Designing a minibinder for bacterial 4-hydroxy-3-methylbut-2-en-1-yl diphosphate synthase

Target synthase sequence: MVGDVGVGGNNPIRIQSMTTTDTMNTDKTIAQSIRMIEAGCEIVRITAPSVNEAKNLKPILDGIRSRGYRTPLVADIHFTPNAAEFAATIVEKVRINPGNYADRKKFEVHEYSDSSYAEELERIRARFTPLVKICKENGTAMRIGTNHGSLSDRILSRYGDTPIGMVESALEFIRIAEDESYHDMILSMKASNTR

Starting binder sequence: SSSKNKEVEVIIKFGSAKEPPPSEPRPPESPEEAELVEELTGMMEEVVERTTLPPVKIAVKVRDADEDDDDAKLVKLLPVR

This is the structural model for those sequences.
Amino acid sequence: MVGDVGVGGNNPIRIQSMTTTDTMNTDKTIAQSIRMIEAGCEIVRITAPSVNEAKNLKPILDGIRSRGYRTPLVADIHFTPNAAEFAATIVEKVRINPGNYADRKKFEVHEYSDSSYAEELERIRARFTPLVKICKENGTAMRIGTNHGSLSDRILSRYGDTPIGMVESALEFIRIAEDESYHDMILSMKASNTR
Amino acid sequence: SSSKNKEVEVIIKFGSAKEPPPSEPRPPESPEEAELVEELTGMMEEVVERTTLPPVKIAVKVRDADEDDDDAKLVKLLPVR
Repeated sequence: MVGDVGVGGNNPIRIQSMTTTDTMNTDKTIAQSIRMIEAGCEIVRITAPSVNEAKNLKPILDGIRSRGYRTPLVADIHFTPNAAEFAATIVEKVRINPGNYADRKKFEVHEYSDSSYAEELERIRARFTPLVKICKENGTAMRIGTNHGSLSDRILSRYGDTPIGMVESALEFIRIAEDESYHDMILSMKASNTR
Repeated sequence: SSSKNKEVEVIIKFGSAKEPPPSEPRPPESPEEAELVEELTGMMEEVVERTTLPPVKIAVKVRDADEDDDDAKLVKLLPVR
């Protein structure tokens, strides 16, 4: 196990791309972001777990820009569609996880008929489409991150914890974006061989 | 080899989505890593084939499962069709 310094030929001053400050603390977040940028960070990721943090991304962004930095900000959103929608009007990219964006909580035991699956997919579309429209309107990019351990109960019930389940989960969200003629997406999938 | 704790992340970029340029690719370090890379690559190619979006690039990255995202190493960069 070689540390980051000795692997890949990258500059040894690589730093984390995600801030560790309280997003409601504007001054500390700006200062940390600038230190990251000056150390070579090309994207600054900031967690926005609620609407309040999402709104505070504006003064954070303004502070960074007023100092002459143009580095993109990415809002890292967990399970709060309203926060994602606000962040999408402010930052250049939002990151969401399809498995927890709008699906019901994990650990519920469900059997999904074809009709109940379709009903839940329409509910997901209703919760996701507003974000897609906001991103399209504002020119905001979106990262759709799918992890094998984070598939929704609906996907697991229909497809199992399988590669096809990851494909179908991603396609459901991509198709909603396609229906809105929105193209600015990054899709990522993670899997391991340790299960 | 010690590939049991590897995670592979495959990334598709569509449209003008912003992402830093990838580093130079390295070959897979084990048969287990190569198999995982091929499996995820096939899944992502299926996604591309079943969408109308014009993908710009597909990057495949590998890291040890206990490393953060900054340790991920580019393994493959696929031409996009």

The site centers on a target strand spanning M185 to S192, which pairs with the binder's first strand through backbone hydrogen bonds. The binder's first helix covers this strand and a neighboring helical surface, including target V167 and L171, while its loops reach charged residues nearby. All binding effects are estimated from computed structures, and none has been tested experimentally. The starting binder is our first lead.

1. Problem: What does S16N+A17K do in the loop after the binder's first strand? Solution: Predicted affinity is about unchanged, so the starting binder stays. S16 has a backbone hydrogen bond with target D184, which A17 only grazes. The mutant shifts its pose, and neither new residue keeps a steady contact, suggesting that this bond is dispensable.

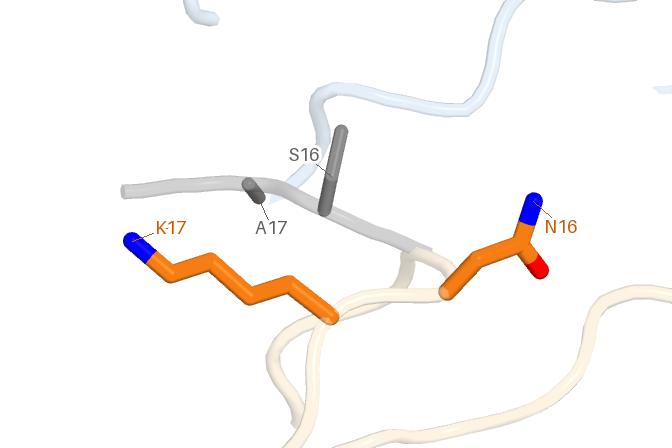
S16N+A17K, with the old binder overlaid on the new pose, old side chains gray and new ones orange; target residues, blue elsewhere, are too distant to draw. Throughout, dashed lines are the polar contacts of just the one model drawn; the text follows the consensus of the predictions, so the two can differ.

2. Problem: How does E46S fare in the binder's helix? Solution: The calculation has no clear preference, and E46 stays. Glutamate rests against target V167, whereas the shorter serine hardly reaches it and the pose shifts. That packing appears to contribute little.

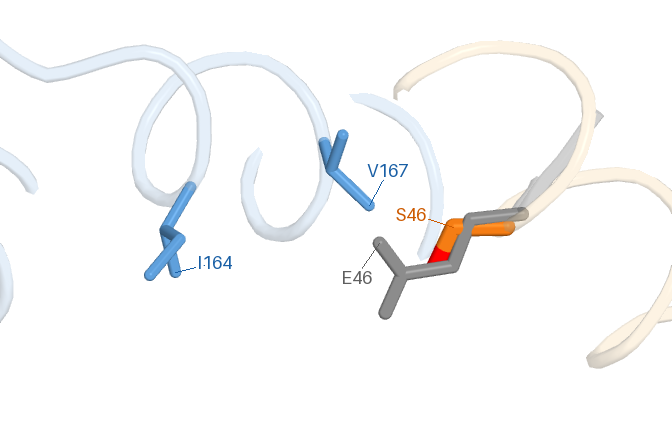
E46S beside target I164 and V167.

3. Problem: What follows from T52K, just beyond the helix? Solution: The mutant is a better predicted binder and becomes the current lead. Lysine keeps the backbone hydrogen bond to target E178 but loses threonine's additional hydrogen bond. Elsewhere, binder D70 gains contact with target S17. A positive charge may suit the acidic E178, although no salt bridge appears.

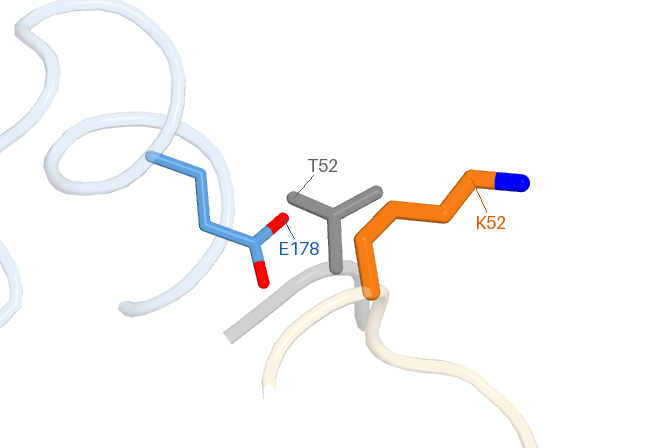
T52K beside target E178.

4. Problem: What is the net effect of E9W+L36H+M43I+L53H? Solution: Predicted binding is much the same, and the lead stands. On the strand, W9 packs along target S188 to K190 but gives up glutamate's salt bridge to target R143 and hydrogen bond to S188. In the helix, H36 loses leucine's packing on target A191 to N193, and I43 lacks methionine's reach to target M189. H53 adds a backbone hydrogen bond to target E178. Gains and losses may cancel in the shifted pose.

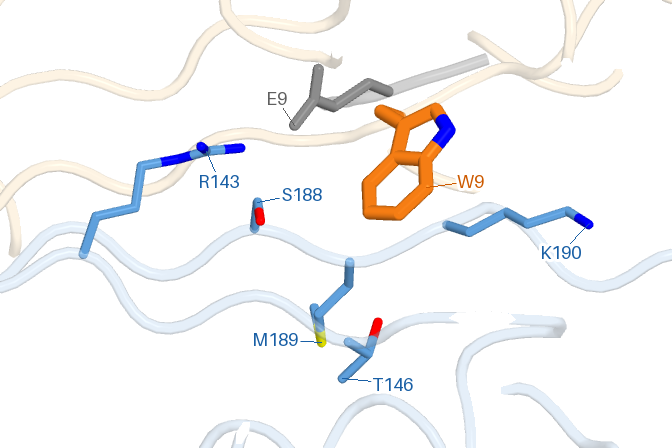
E9W with target R143, T146, S188, M189 and K190.

5. Problem: What happens when L40V shortens a helix side chain? Solution: Predicted affinity falls, so the lead keeps leucine. L40 lies against target A191, but the mutant cannot be placed reliably. With the surrounding residues as they stand, valine may seat the helix less well.

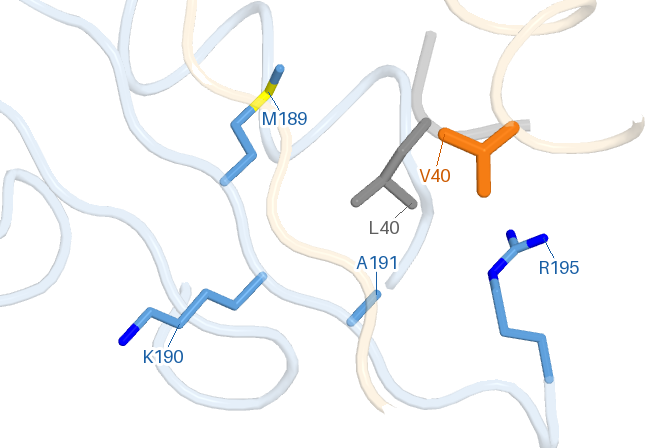
L40V with target M189, K190, A191 and R195.

6. Problem: How does the paired strand respond to V10Y? Solution: The substitution is predicted to impair binding and is dropped. Both residues make the backbone hydrogen bond with target M189, so the contacts do not explain the difference. Tyrosine's ring may be too bulky here.

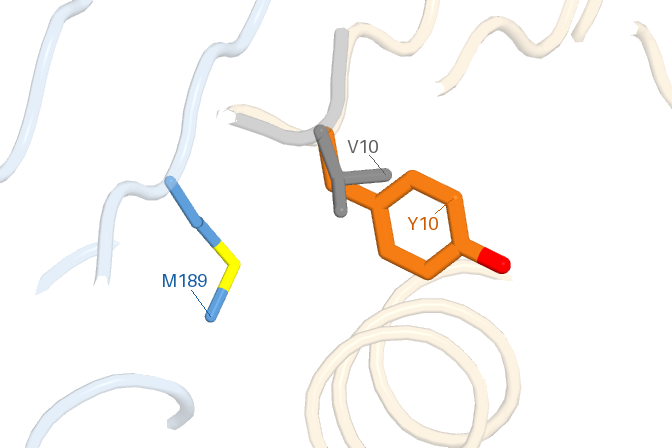
V10Y beside target M189.

7. Problem: What comes of swapping loop residues with K18P+P21K? Solution: The calculation favors the pair, making this the current lead. P18 preserves lysine's contact with target P72 and backbone hydrogen bond to target K93. K21 still touches target E42 and adds a backbone hydrogen bond to it, while binder A17 gains one to target D184. The loop may be better anchored, though neither substitution can be credited alone.

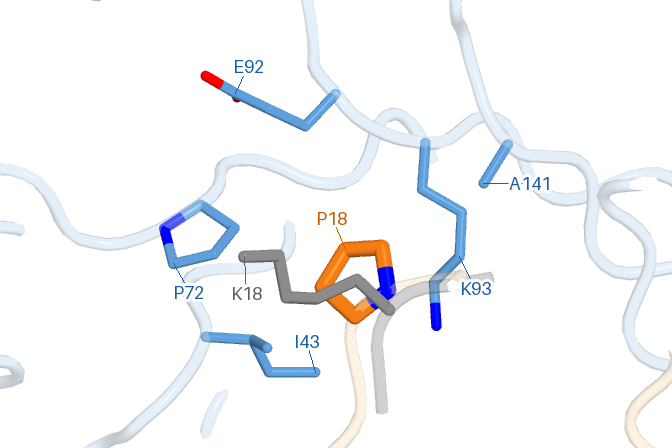
K18P with target I43, P72, E92, K93 and A141.

8. Problem: What does I12E do in the paired strand? Solution: The mutant is a far poorer predicted binder and is set aside. I12 bonds to the backbone of target L187 and packs against that residue; with glutamate, no dependable pose emerges. The likely cost is placing a charge against a nonpolar surface.

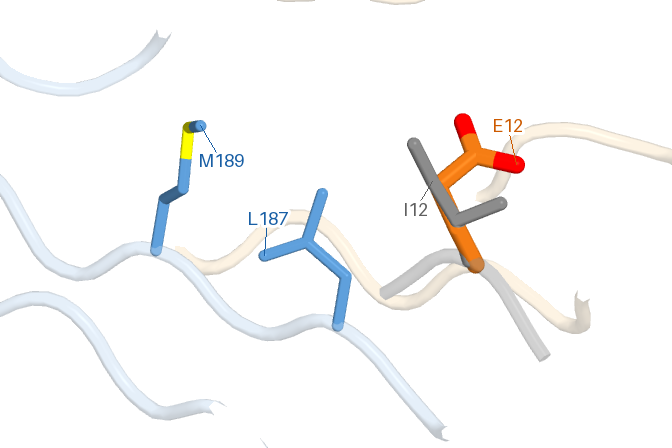
I12E beside target L187 and M189.

9. Problem: What does I12V do at the same position? Solution: Predicted affinity holds roughly level, and I12 stays. Valine preserves both the backbone bond and the packing with target L187, while binder M44 gains contact with target L187 and M189. Hydrophobic character seems to matter more here than exact length.

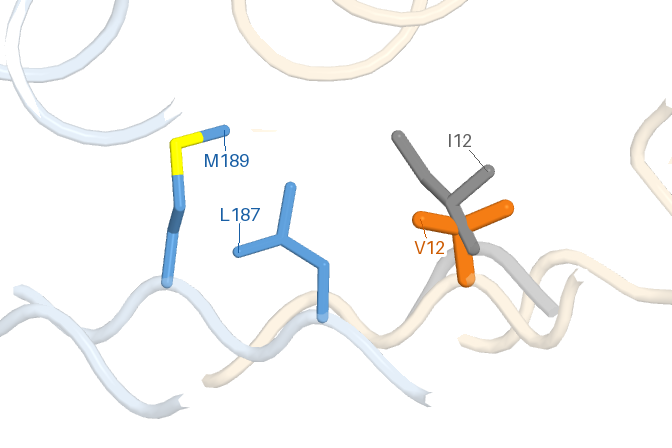
I12V beside target L187 and M189.

10. Problem: How does V8A fare earlier in that strand? Solution: Predicted affinity rises, and A8 joins the current lead. The backbone bond with target A191 persists, while binder E7 gains packing on target S192 and binder V10 on target M189. A smaller side chain may let the strand settle closer.

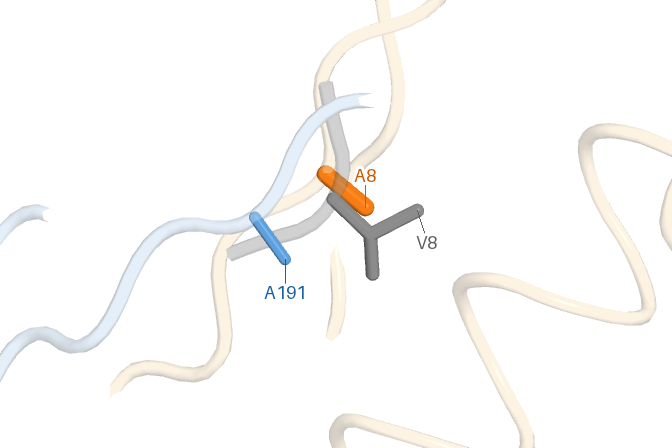
V8A beside target A191.

11. Problem: What results from N5Q+K6L+E32H+L36N? Solution: The calculation strongly disfavors the set, which is discarded. In the lead, K6 hydrogen-bonds through its backbone to target N193, N5 and E32 brush that residue, and L36 covers target A191 and S192. None of their replacements holds a steady contact. This end of the interface appears to loosen, but the individual effects cannot be separated.

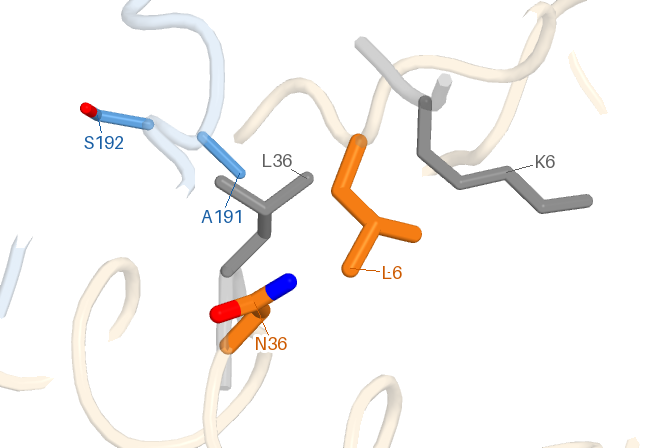
K6L+L36N near target A191 and S192, with the old binder overlaid on the new pose.

12. Problem: Where does K13I+P18K leave the design? Solution: It is a comparable predicted binder, so the lead is unchanged. I13 lies against target I186, as lysine does. P18 has no lasting contact in the current lead, whereas K18 makes a backbone hydrogen bond to target K93. Losing the salt bridge between binder D70 and target R45 may offset the loop's gains.

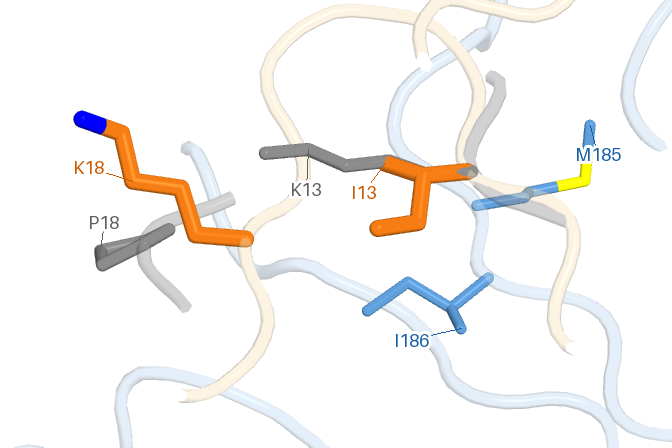
K13I+P18K with target M185 and I186.

13. Problem: What do the aromatic residues of V10F+E32F bring? Solution: Predicted affinity falls sharply, and neither is kept. V10 both pairs with and packs against target M189, while E32 only skims target N193. The mutant has no trustworthy pose. Crowding at position 10 would agree with V10Y, though E32F may contribute.

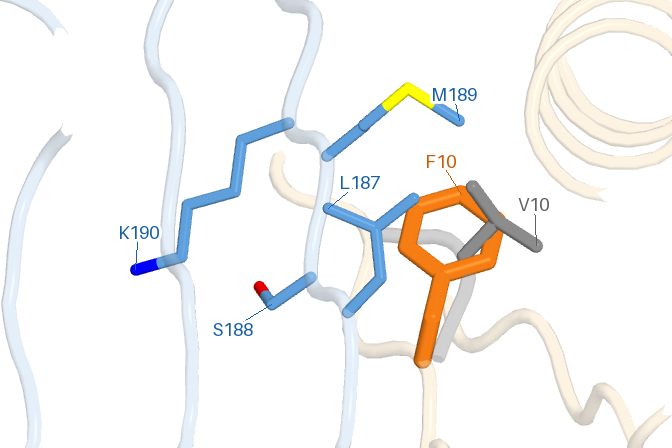
V10F overlaid on the earlier design's pose, with target L187, S188, M189 and K190.

14. Problem: How does P18K+K21I+L40V+M44A compare with the lead? Solution: It is predicted to improve binding and becomes the current lead. Unlike proline, K18 forms a salt bridge with target E42, touches target I43 and bonds through its backbone to target K93. Binder E19 gains salt bridges to target K93 and R143, while I21 gives up a marginal contact. V40 retains leucine's packing on target K190 and A191, and A44, like methionine, scarcely meets target M189. L40V, disfavored alone, may be accommodated or simply outweighed in this company.

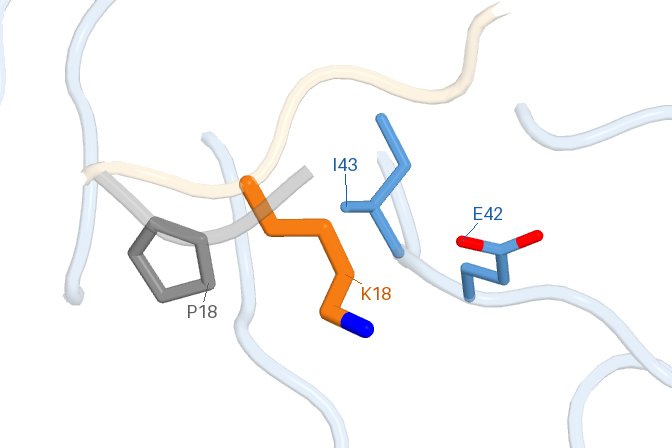
P18K beside target E42 and I43.

15. Problem: What does K13I+E39I+D69E do across strand, helix and loop? Solution: The mutant is a better predicted binder, and all three substitutions carry forward. I13 keeps the contact with target I186, and I39 those with target P163 and A191, each putting a hydrophobic side chain against nonpolar partners. The longer E69 keeps the salt bridge to target R95 and trades target K190 for R45. Any of these may help, although K13I brings no clear gain when paired with P18K.

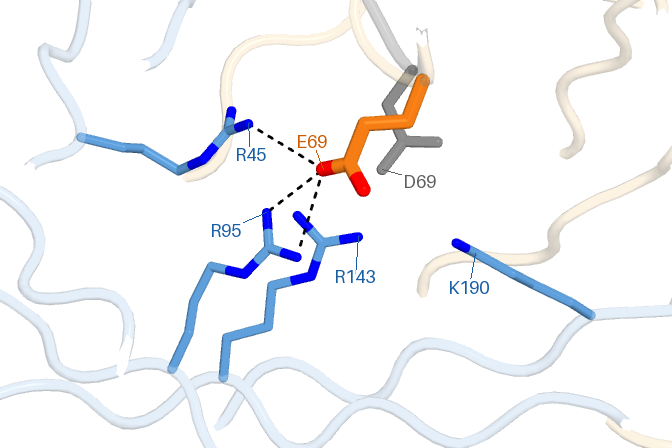
D69E with target R45, R95, R143 and K190.

16. Problem: What is the effect of the histidines in K6H+S16H? Solution: The calculation is essentially indifferent, and the lead remains. H6 preserves the hydrogen bonding to target N193, and H16 that to target D184. These bonds use the backbone, which probably explains the tolerance.

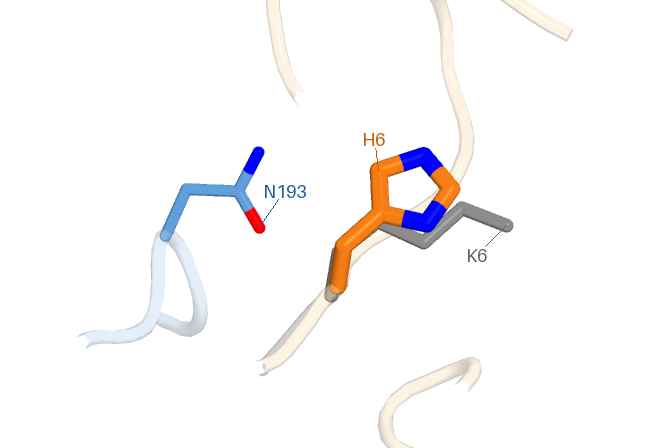
K6H beside target N193.

17. Problem: How does V10Y+R50E fare? Solution: It is predicted to impair binding severely and is rejected. In the lead, V10 packs against target M189, while R50 forms a salt bridge with target E168 and rests on L171, close to the like-charged R175. The mutant's placement is uncertain. Tyrosine may again crowd the strand, and E50 may be repelled by target E168, but the charge reversal is not tested alone.

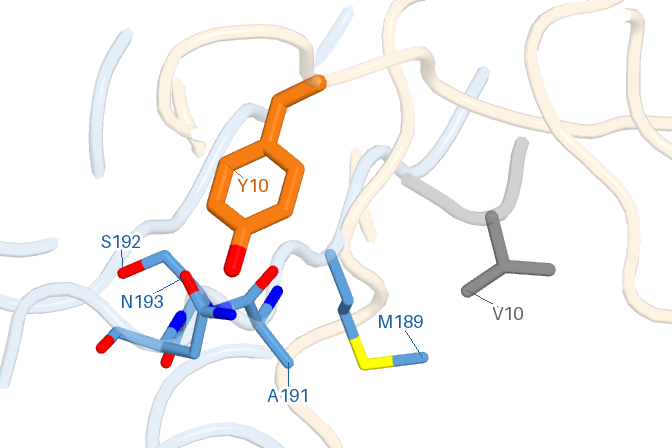
V10Y overlaid on the earlier design's pose, with target M189, A191, S192 and N193.

The best design overall is mutant 15, a far better predicted binder than the start, with a confidently modeled interface. Its net substitutions are V8A+K13I+P21I+E39I+L40V+M44A+T52K+D69E.

Final binder sequence: SSSKNKEAEVIIIFGSAKEPIPSEPRPPESPEEAELVEIVTGMAEEVVERTKLPPVKIAVKVRDADEDEDDAKLVKLLPVR

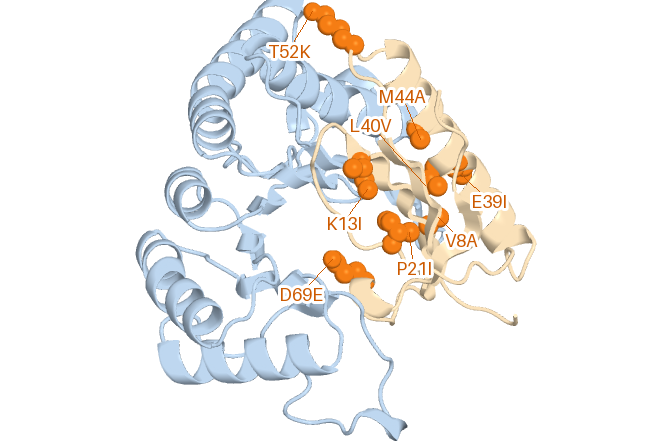
The final complex, with the target pale blue, the binder pale orange and side chains that differ from the start as orange spheres.

What does this target want from a binder? The predictions favor a strand, binder positions 6 to 14, paired along target M185 to N193. They prefer small alanine at 8, compact valine at 10, and isoleucine or valine at 12. Alongside it, the best design uses hydrophobic helix residues at 36, 39, 40, 43 and 47 to cover the surface around target P163, V167, M189 and A191.

Around this core, the favored design matches charges: binder E9 and E19 meet target R143, binder R50 meets target E168, and the acidic binder loop at 68 to 71 meets target R14, R45 and R95. Lysine is preferred to threonine at binder position 52. The predictions argue against aromatic rings at 10, a negative charge at 12, and losing the contacts of 6 and 36 together. Valine at 40 is disfavored alone and appears in a better predicted binder only alongside other substitutions.